A tyrosine flanked by leucines and a valine marked the helical face that served as the binding site on the target, a transcription factor domain-containing protein from Fusarium. The starting design was an 81-residue minibinder that laid two helices along this face.

Target sequence: MTLSDEIRRVVIRGNNLKIPGAANLRLSYLTVRLLLQRIELEAEKRVRDTGDSRLLNRYMQARRTAEDILILTQELQPEHLADCWLPSSAFAFSTTVSFLLRCALETENSTAGLVQSSSLKIASDLLSALREHKEKHAWDLGDICLAQHADVVEKLRAMTPPEDPSAEEALDFSSFAMAEPSYLDQLFPSLWDPLQNVW

Starting binder sequence: MEEIIKKMEKIDKKLMELLKEAIELFKEMKEADDDDDDDDDDDEKEEELKERLKELIKELEELEEEIIELYKEEIEEEKKQ

In silico complex, binder last:
């Protein structure tokens, strides 16, 4: 157990958002954590002998970081929204939703599971929180994320699984399961690369 | 206070650079998986990707430490008030 673990507990779970710039700094920290976890996840996927339970555990760890980003966003008060927000914060939200959508697609093997996944719900809740801050306080830091992901999330949540999973598996599962990353990349090119629209 | 904001701006610029590098690396890793698996060029590309992953991890860990240190400075400045 290291000093870094004690400090991480203070930063991640501390309630010291009253300090100027603290909310922006906490978001930056969580984004770095999420990127590290995504890198570890992608490296694990390239090992041919990786067990499904080990990979699932890595998805769950990264999802918890994404949920912390959601919780932070939901806890923002008007004084935080009026504080200093720097450009990387806008892309933190887009990156988080992109990960959550990828996570849902790679950890669910049915349309019903995808529609009801925790990852899709967290993504939807994050978009809702960003939309609320925009509507109530003119906080537009979420505009890139909303523009890139709101349509995809709405379409995924609107999918209605049939009552007979066998019929659904015969019709739709090959389009989601077999073409999973490339299918969404074809429909929503920004899903995997949230920074494309900035450069 | 202004010194803290300047340090936040430095962290922000570095985070933007690392985000761009990570996204480019993820795209190259996906393209390598879609290419011919029996080609010797795949082995050289795989080694390059592994080295870039190591460098990205190192830079992200250094940035994490910078963020933690700045957060500690903010806490100490608040206690002086």
């Amino acid at each position: 157990m290291t000093l870094s673990d004690e400090i991480r507990r203070v930063v991640i779970r501390g309630n010291n958002l009253k300090i100027p710039g603290a909310a922006n700094l906490r978001l930056s920290y969580l984004t770095v954590r999420l990127l590290l976890q995504r890198i570890e996840l992608e490296a694990e996927k390239r090992v041919r002998d990786t067990g499904d339970s080990r990979l699932l555990n890595r998805y769950m760890q990264a999802r918890r970081t994404a949920e912390d980003i959601l919780i932070l966003t939901q806890e923002l008060q008007p004084e935080h929204l009026a504080d200093c927000w720097l450009p990387s914060s806008a892309f933190a939200f887009s990156t988080t939703v992109s990960f959550l959508l990828r996570c849902a697609l790679e950890t669910e093997n049915s349309t019903a599971g995808l529609v009801q996944s925790s990852s899709l719900k967290i993504a939807s809740d994050l978009l809702s929180a960003l939309r609320e801050h925009k509507e109530k306080h003119a906080w537009d830091l979420g505009d890139i994320c909303l523009a890139q992901h709101a349509d995809v999330v709405e379409k995924l949540r609107a999918m209605t699984p049939p009552e007979d999973p066998s019929a659904e598996e015969a019709l739709d599962f090959s389009s989601f399961a077999m073409a999973e990353p490339s299918y969404l990349d074809q429909l929503f090119p920004s899903l995997w690369d949230p920074l494309q629209n900035v450069w | 206070m202004e010194e803290i904001i300047k340090k936040m701006e430095k962290i922000d610029k570095k985070l933007m650079e690392l985000l761009k590098e990570a996204i480019e690396l993820f795209k190259e890793m996906k393209e390598a998986d879609d290419d011919d698996d029996d080609d010797d060029d795949d082995d050289e590309k795989e080694e390059e990707l592994k080295e870039r992953l190591k460098e990205l991890i190192k830079e992200l860990e250094e940035l994490e430490e910078e963020i933690i240190e700045l957060y500690k400075e903010e806490i100490e400045e608040e206690k002086k008030q």

All structures and binding effects described here were computed, and only experiment could confirm them. Each mutant carried a single mutation in the binder and was compared with the running best, initially the starting design.

The first mutant, K30Q, removed the charge from Lys30 in the binder's first helix, a residue that only grazed target Asp185. The interface was predicted to become neither stronger nor weaker, and the starting design was kept. Gln30 found no steady partner, and a few contacts lapsed elsewhere. The lysine had probably been too peripheral for its charge to matter.

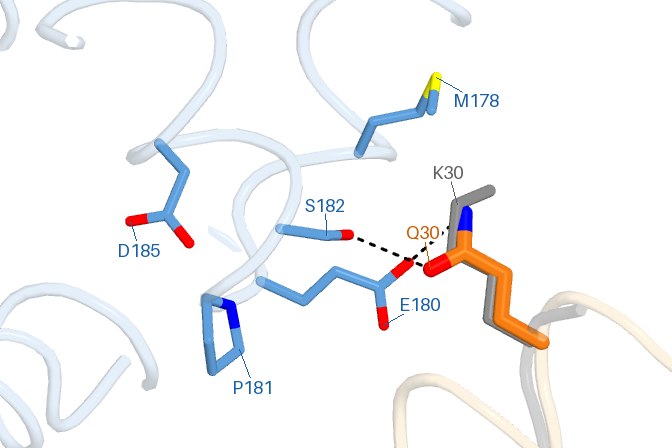
K30Q near target Glu180, Pro181, Ser182 and Asp185, with the old side chain in gray, the new one in orange and target residues in blue. The close-ups each come from a single predicted structure, whose polar contacts are dashed; some don't hold up in repeat predictions, and the text doesn't count them.

L60V shortened Leu60, which projected from the binder's second helix onto target Val32, Leu35 and Leu36. Calculations indicated that the mutation strongly disfavored complex formation, and it was dropped. No reliable binding arrangement emerged. Valine has less reach than leucine and is less suited to a helix, so it probably could not fill this hydrophobic patch.

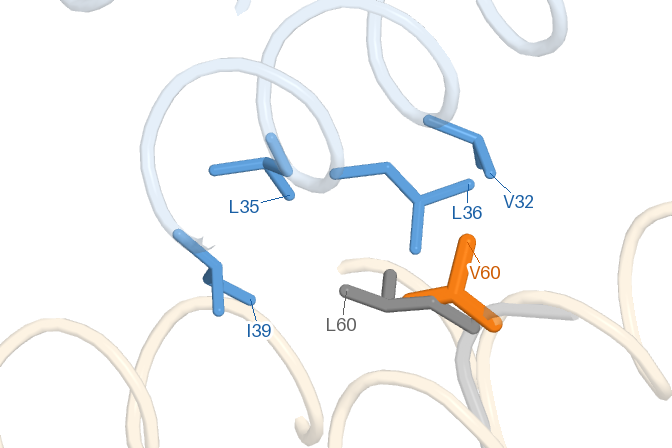
L60V, laid onto the earlier pose beside target Val32, Leu35, Leu36 and Ile39.

Y71F removed the hydroxyl from Tyr71, which lay farther along the second helix against target Val11 and Leu25. Predicted affinity improved, and this mutant became the running best. Phe71 kept both partners and added target Ile7, Leu17 and Arg26. A hydroxyl is costly to bury without a hydrogen bond, and the plain ring presumably settled more easily among these largely nonpolar groups.

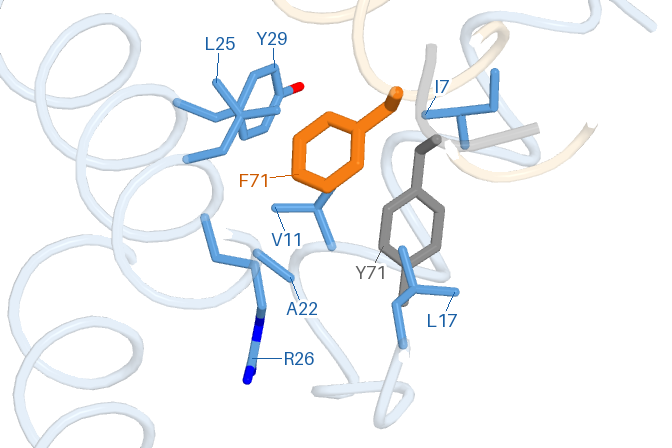
Y71F among target Ile7, Val11, Leu17, Leu25 and Arg26.

L60P placed proline at the binder position that rested on target Val32, Leu35 and Leu36. Under this mutation the modelled interface became far weaker, and leucine was retained. The binder could not be placed on the target with confidence. Like valine, proline probably lacked the reach for the patch, and its inability to donate a backbone hydrogen bond may also have disturbed the helix.

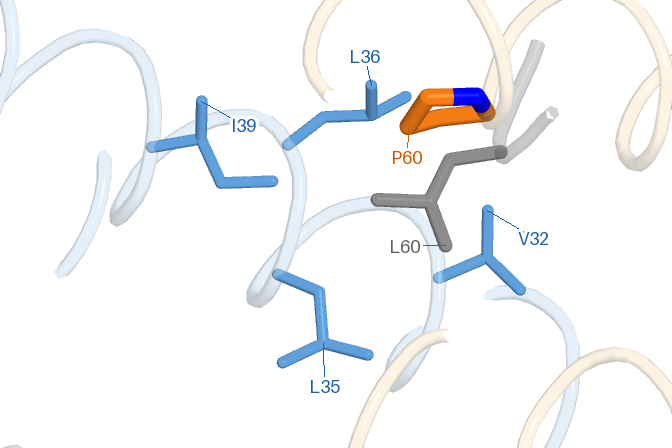
L60P, laid onto the earlier pose beside target Val32, Leu35, Leu36 and Ile39.

I11K put a charge in the first helix, where Ile11 lightly brushed target Leu25. The calculations disfavored this complex relative to the running best, and the mutation was discarded. Lys11 made the same faint contact, but the binder shifted, its Met8 leaving target Asn24 and Leu86 for Ile19 and Ala22. The local contacts did not explain the loss, although lysine may have been a poor neighbor for the nonpolar residues nearby.

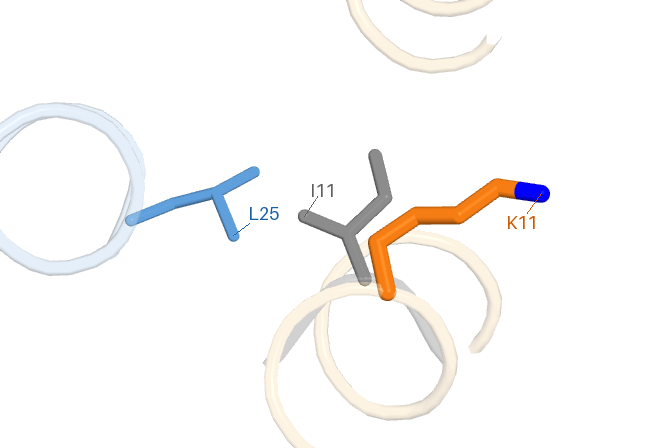
I11K beside target Leu25, with the old binder laid onto the new pose.

L70V trimmed Leu70 of the second helix, which packed against target Leu25. Affinity was predicted to weaken, so the running best stood. Val70 still touched the same leucine, but a shorter side chain may have covered it less fully.

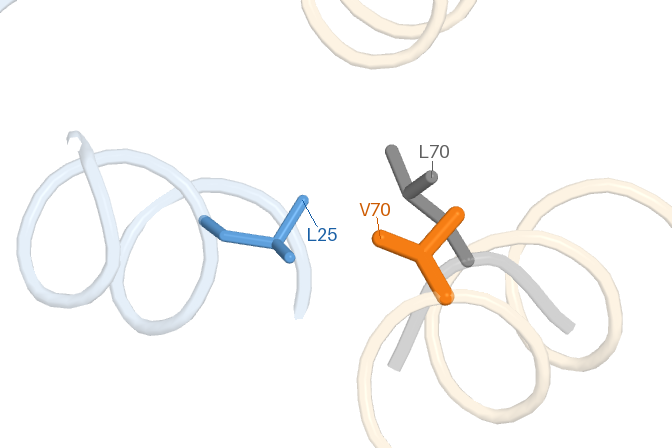
L70V beside target Leu25.

I67V took one carbon from Ile67, a second-helix residue that lay across target Leu25, Ser28 and Tyr29, the tyrosine that marked the site. The predicted interface became much weaker, and the mutation was not kept. Val67 held no steady contact, and the binder moved, with its Met1 leaving target Pro20. Since isoleucine and valine branch alike, the lost reach was the likely cause.

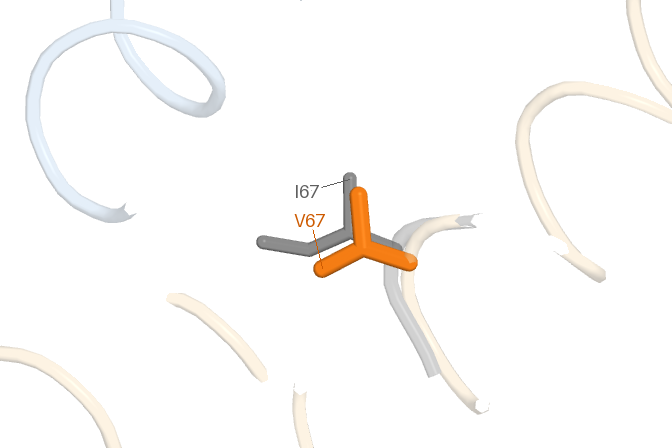
I67V, with the old binder laid onto the new pose and no target residue near enough to draw.

L60V was then tried in the binder carrying Phe71, where Leu60 still contacted target Val32, Leu35 and Leu36. Calculations again indicated that it strongly disfavored complex formation, and it was set aside. No dependable pose was found, suggesting that better packing at position 71 could not make up for a short side chain here.

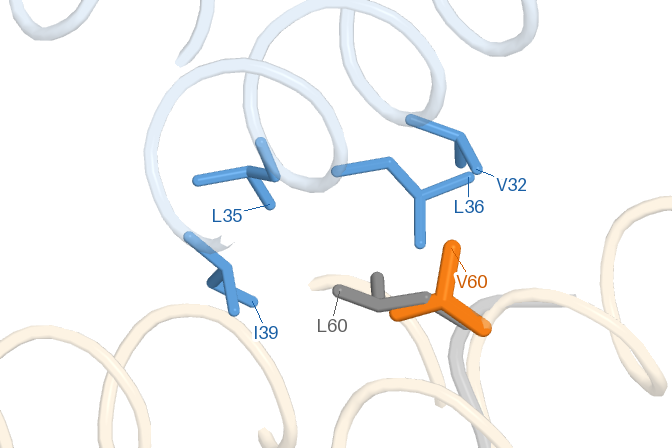
L60V in the Phe71 binder, laid onto the earlier pose beside target Val32, Leu35, Leu36 and Ile39.

L70G removed the whole side chain with which binder Leu70 met target Leu25. Predicted affinity fell, and leucine stayed. Gly70 had no lasting contact, and the binder shifted so that its Met8 and Ile11 packed on that target leucine. Together with the valine result, this suggested that the position benefited from leucine's bulk, with glycine perhaps loosening the helix as well.

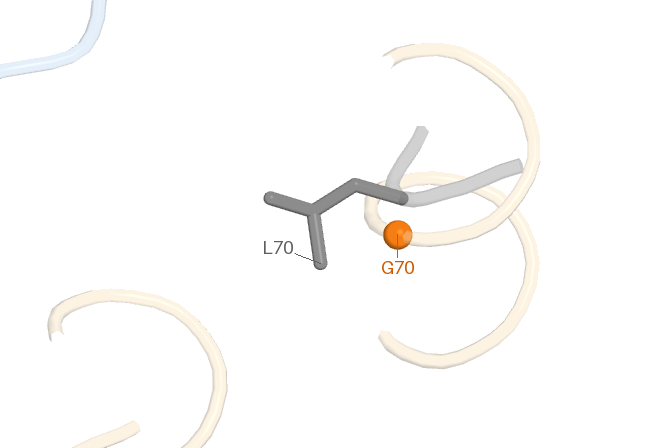
L70G, with the old binder laid onto the new pose and no target residue near enough to draw.

L53F enlarged Leu53, which sat early in the second helix and only skimmed target Ile39 and Ala43. The interface was computed to become weaker, and the mutation was rejected. Phe53 did pack on target Ile39, while at a distance binder Ile68 gained target Arg8 and binder Met8 lost target Leu86. These changes offered no clear explanation, though the rigid ring may have been awkward to accommodate.

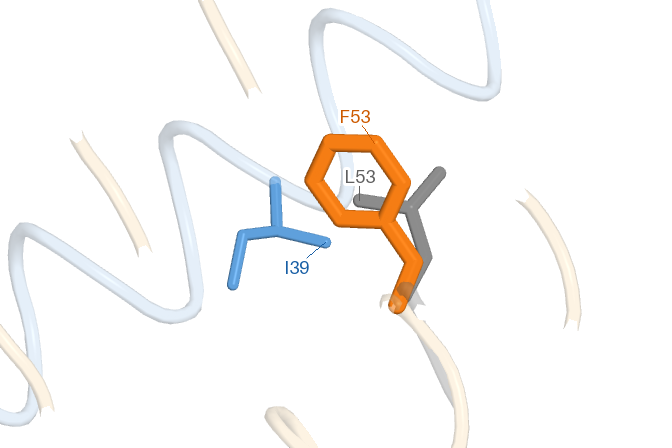
L53F beside target Ile39, with the old binder laid onto the new pose.

L63K substituted lysine for Leu63, which packed from the second helix onto target Val32. In the calculations complex formation was heavily disfavored, and the running best was unchanged. The binder shifted, Lys63 lay against target Leu25 instead, and binder Leu56 and Ile57 both lost target Ile39. A charged group was probably unwelcome on this hydrophobic strip, where it found no compensating partner.

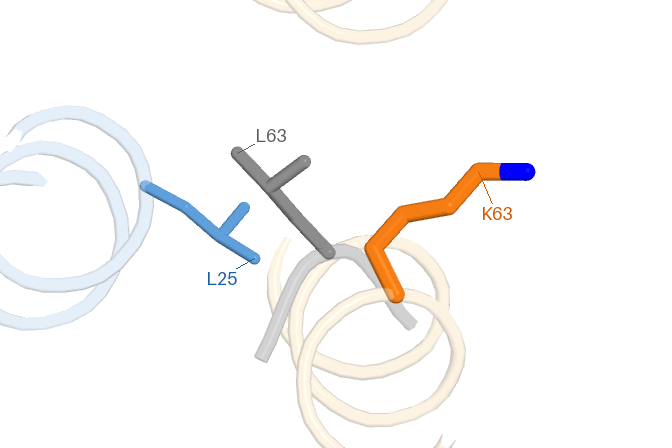
L63K beside target Leu25, with the old binder laid onto the new pose.

E61D shortened binder Glu61, which packed against target Leu36, while preserving its charge. Predicted affinity rose, and E61D joined Y71F in the running best. Asp61 formed a salt bridge with target Arg33, plausibly a better use of a carboxylate than lying beside a leucine. The binder also settled into a new pose, its Met8 moving from target Asn24 and Leu86 to Ile19 and Ala22. A similar movement had accompanied I11K and I67V, so that shift alone was unlikely to explain the gain.

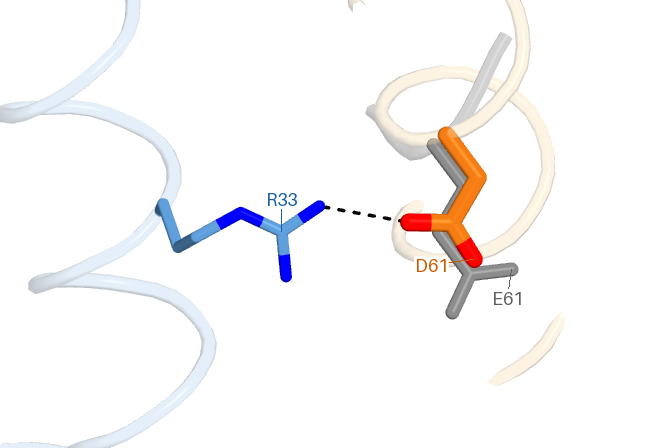
E61D beside target Arg33, with the old binder laid onto the new pose.

D12Q placed a longer, neutral side chain in the first helix, where Asp12 now touched target Leu25 and hydrogen-bonded to target Ser28. The modelled interface became stronger, and the mutation was carried forward with Y71F and E61D. Gln12 kept both contacts, added a hydrogen bond to target Asn24 and packed on target Leu86. An amide can both donate and accept hydrogen bonds and is easier to bury than a carboxylate, which probably suited this partly polar spot.

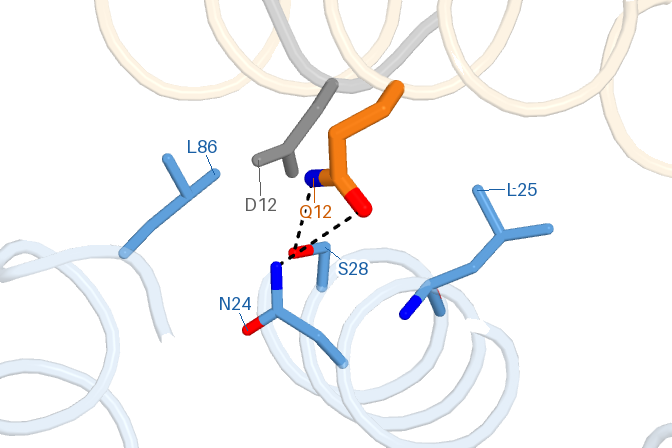
D12Q among target Asn24, Leu25, Ser28 and Leu86.

D42W introduced a large ring at Asp42, near the start of the second helix, which had no steady contact with the target. Calculations indicated that it was roughly neutral toward complex formation, and it was not adopted. Trp42 packed against target Arg46, but this contact at the edge of the site apparently added little.

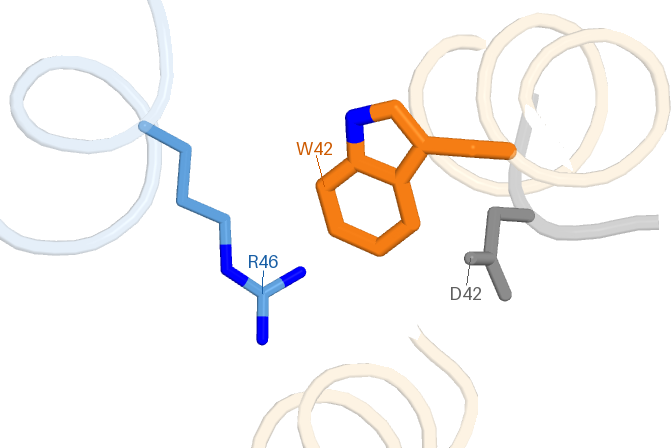
D42W beside target Arg46.

D40P changed nearby binder Asp40, which likewise had no regular partner on the target. Predicted affinity stayed about as it was, and so did the running best. Pro40 made no steady contact either. Proline was probably tolerated because it lay away from the interface and near the beginning of a helix, where its backbone does least harm.

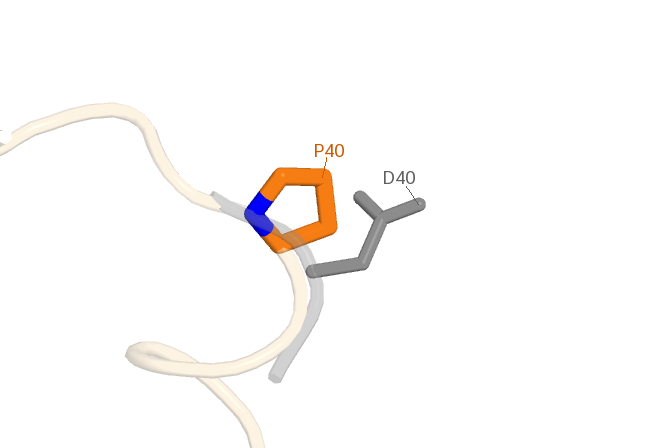
D40P, with the old binder laid onto the new pose and no target residue near enough to draw.

M8L exchanged one nonpolar residue for another in the first helix, where Met8 rested on target Ile19, Gly21, Ala22 and Leu25. The computed interface was neither appreciably stronger nor weaker, and methionine was kept. Leu8 touched the same residues, suggesting that either side chain could cover this surface.

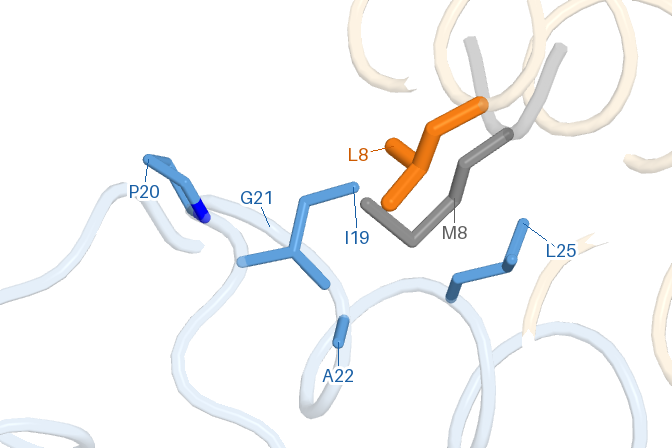
M8L against target Ile19, Pro20, Gly21, Ala22 and Leu25.

M29F altered Met29, late in the first helix, which packed on target Ile39, Glu42 and Ala43 and made a backbone hydrogen bond to target Arg46. The calculations showed little effect on complex formation, and the mutation was left out. Phe29 traded packing on the glutamate for packing on the arginine and preserved the rest, apparently an even exchange.

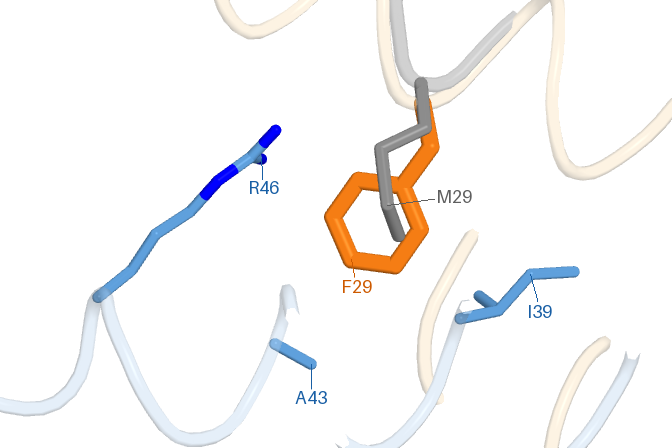
M29F beside target Ile39, Ala43 and Arg46, with the old binder laid onto the new pose.

L15E put an acid in place of Leu15, which reached from the first helix onto target Leu25, Ser28 and Tyr29. Affinity was predicted to decline, and leucine was retained. Glu15 touched the same residues, but binder Gln12 lost its hydrogen bond to target Ser28 and binder Leu18 lost target Val32. Burying an unpaired charge probably carried a cost and unsettled its neighbors.

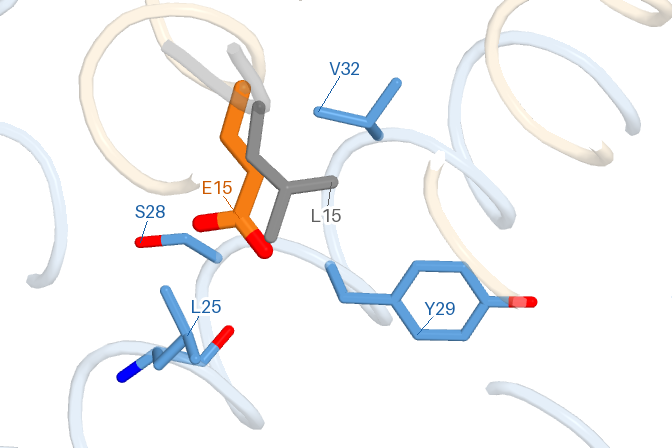
L15E among target Leu25, Ser28, Tyr29 and Val32.

The best design overall was therefore D12Q/E61D/Y71F, which was predicted to bind far better than the starting design and had a confidently modelled interface.

Final binder sequence: MEEIIKKMEKIQKKLMELLKEAIELFKEMKEADDDDDDDDDDDEKEEELKERLKELIKELDELEEEIIELFKEEIEEEKKQ

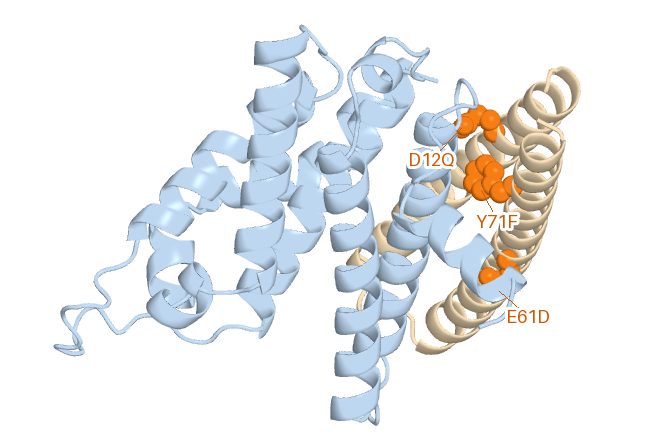
The final complex, with the target in pale blue, the binder in pale orange and the side chains of Gln12, Asp61 and Phe71 as orange spheres.

For this target, the predictions favored full-sized hydrophobic side chains along the strip formed by its Leu25, Tyr29, Val32 and Leu36. In the final pose, binder Leu60 lay on target Tyr29, Val32, Arg33 and Leu36, binder Ile67 on Tyr29, and binder Leu15 on Leu25, Ser28 and Tyr29. Leucine was also preferred at binder positions 63 and 70, although these were tested before the pose changed. Near target Val11, phenylalanine was favored over tyrosine at binder position 71.

Polar residues were favored where they had partners: glutamine at binder position 12 for target Asn24 and Ser28, and aspartate at position 61 for target Arg33, which binder Glu64 also engaged. The predictions argued against smaller side chains at binder positions 60, 67 and 70, proline at 60, phenylalanine at 53, and the charges tried at 11, 15 and 63. The mutations tried at binder positions 8, 29, 30, 40 and 42 made little predicted difference.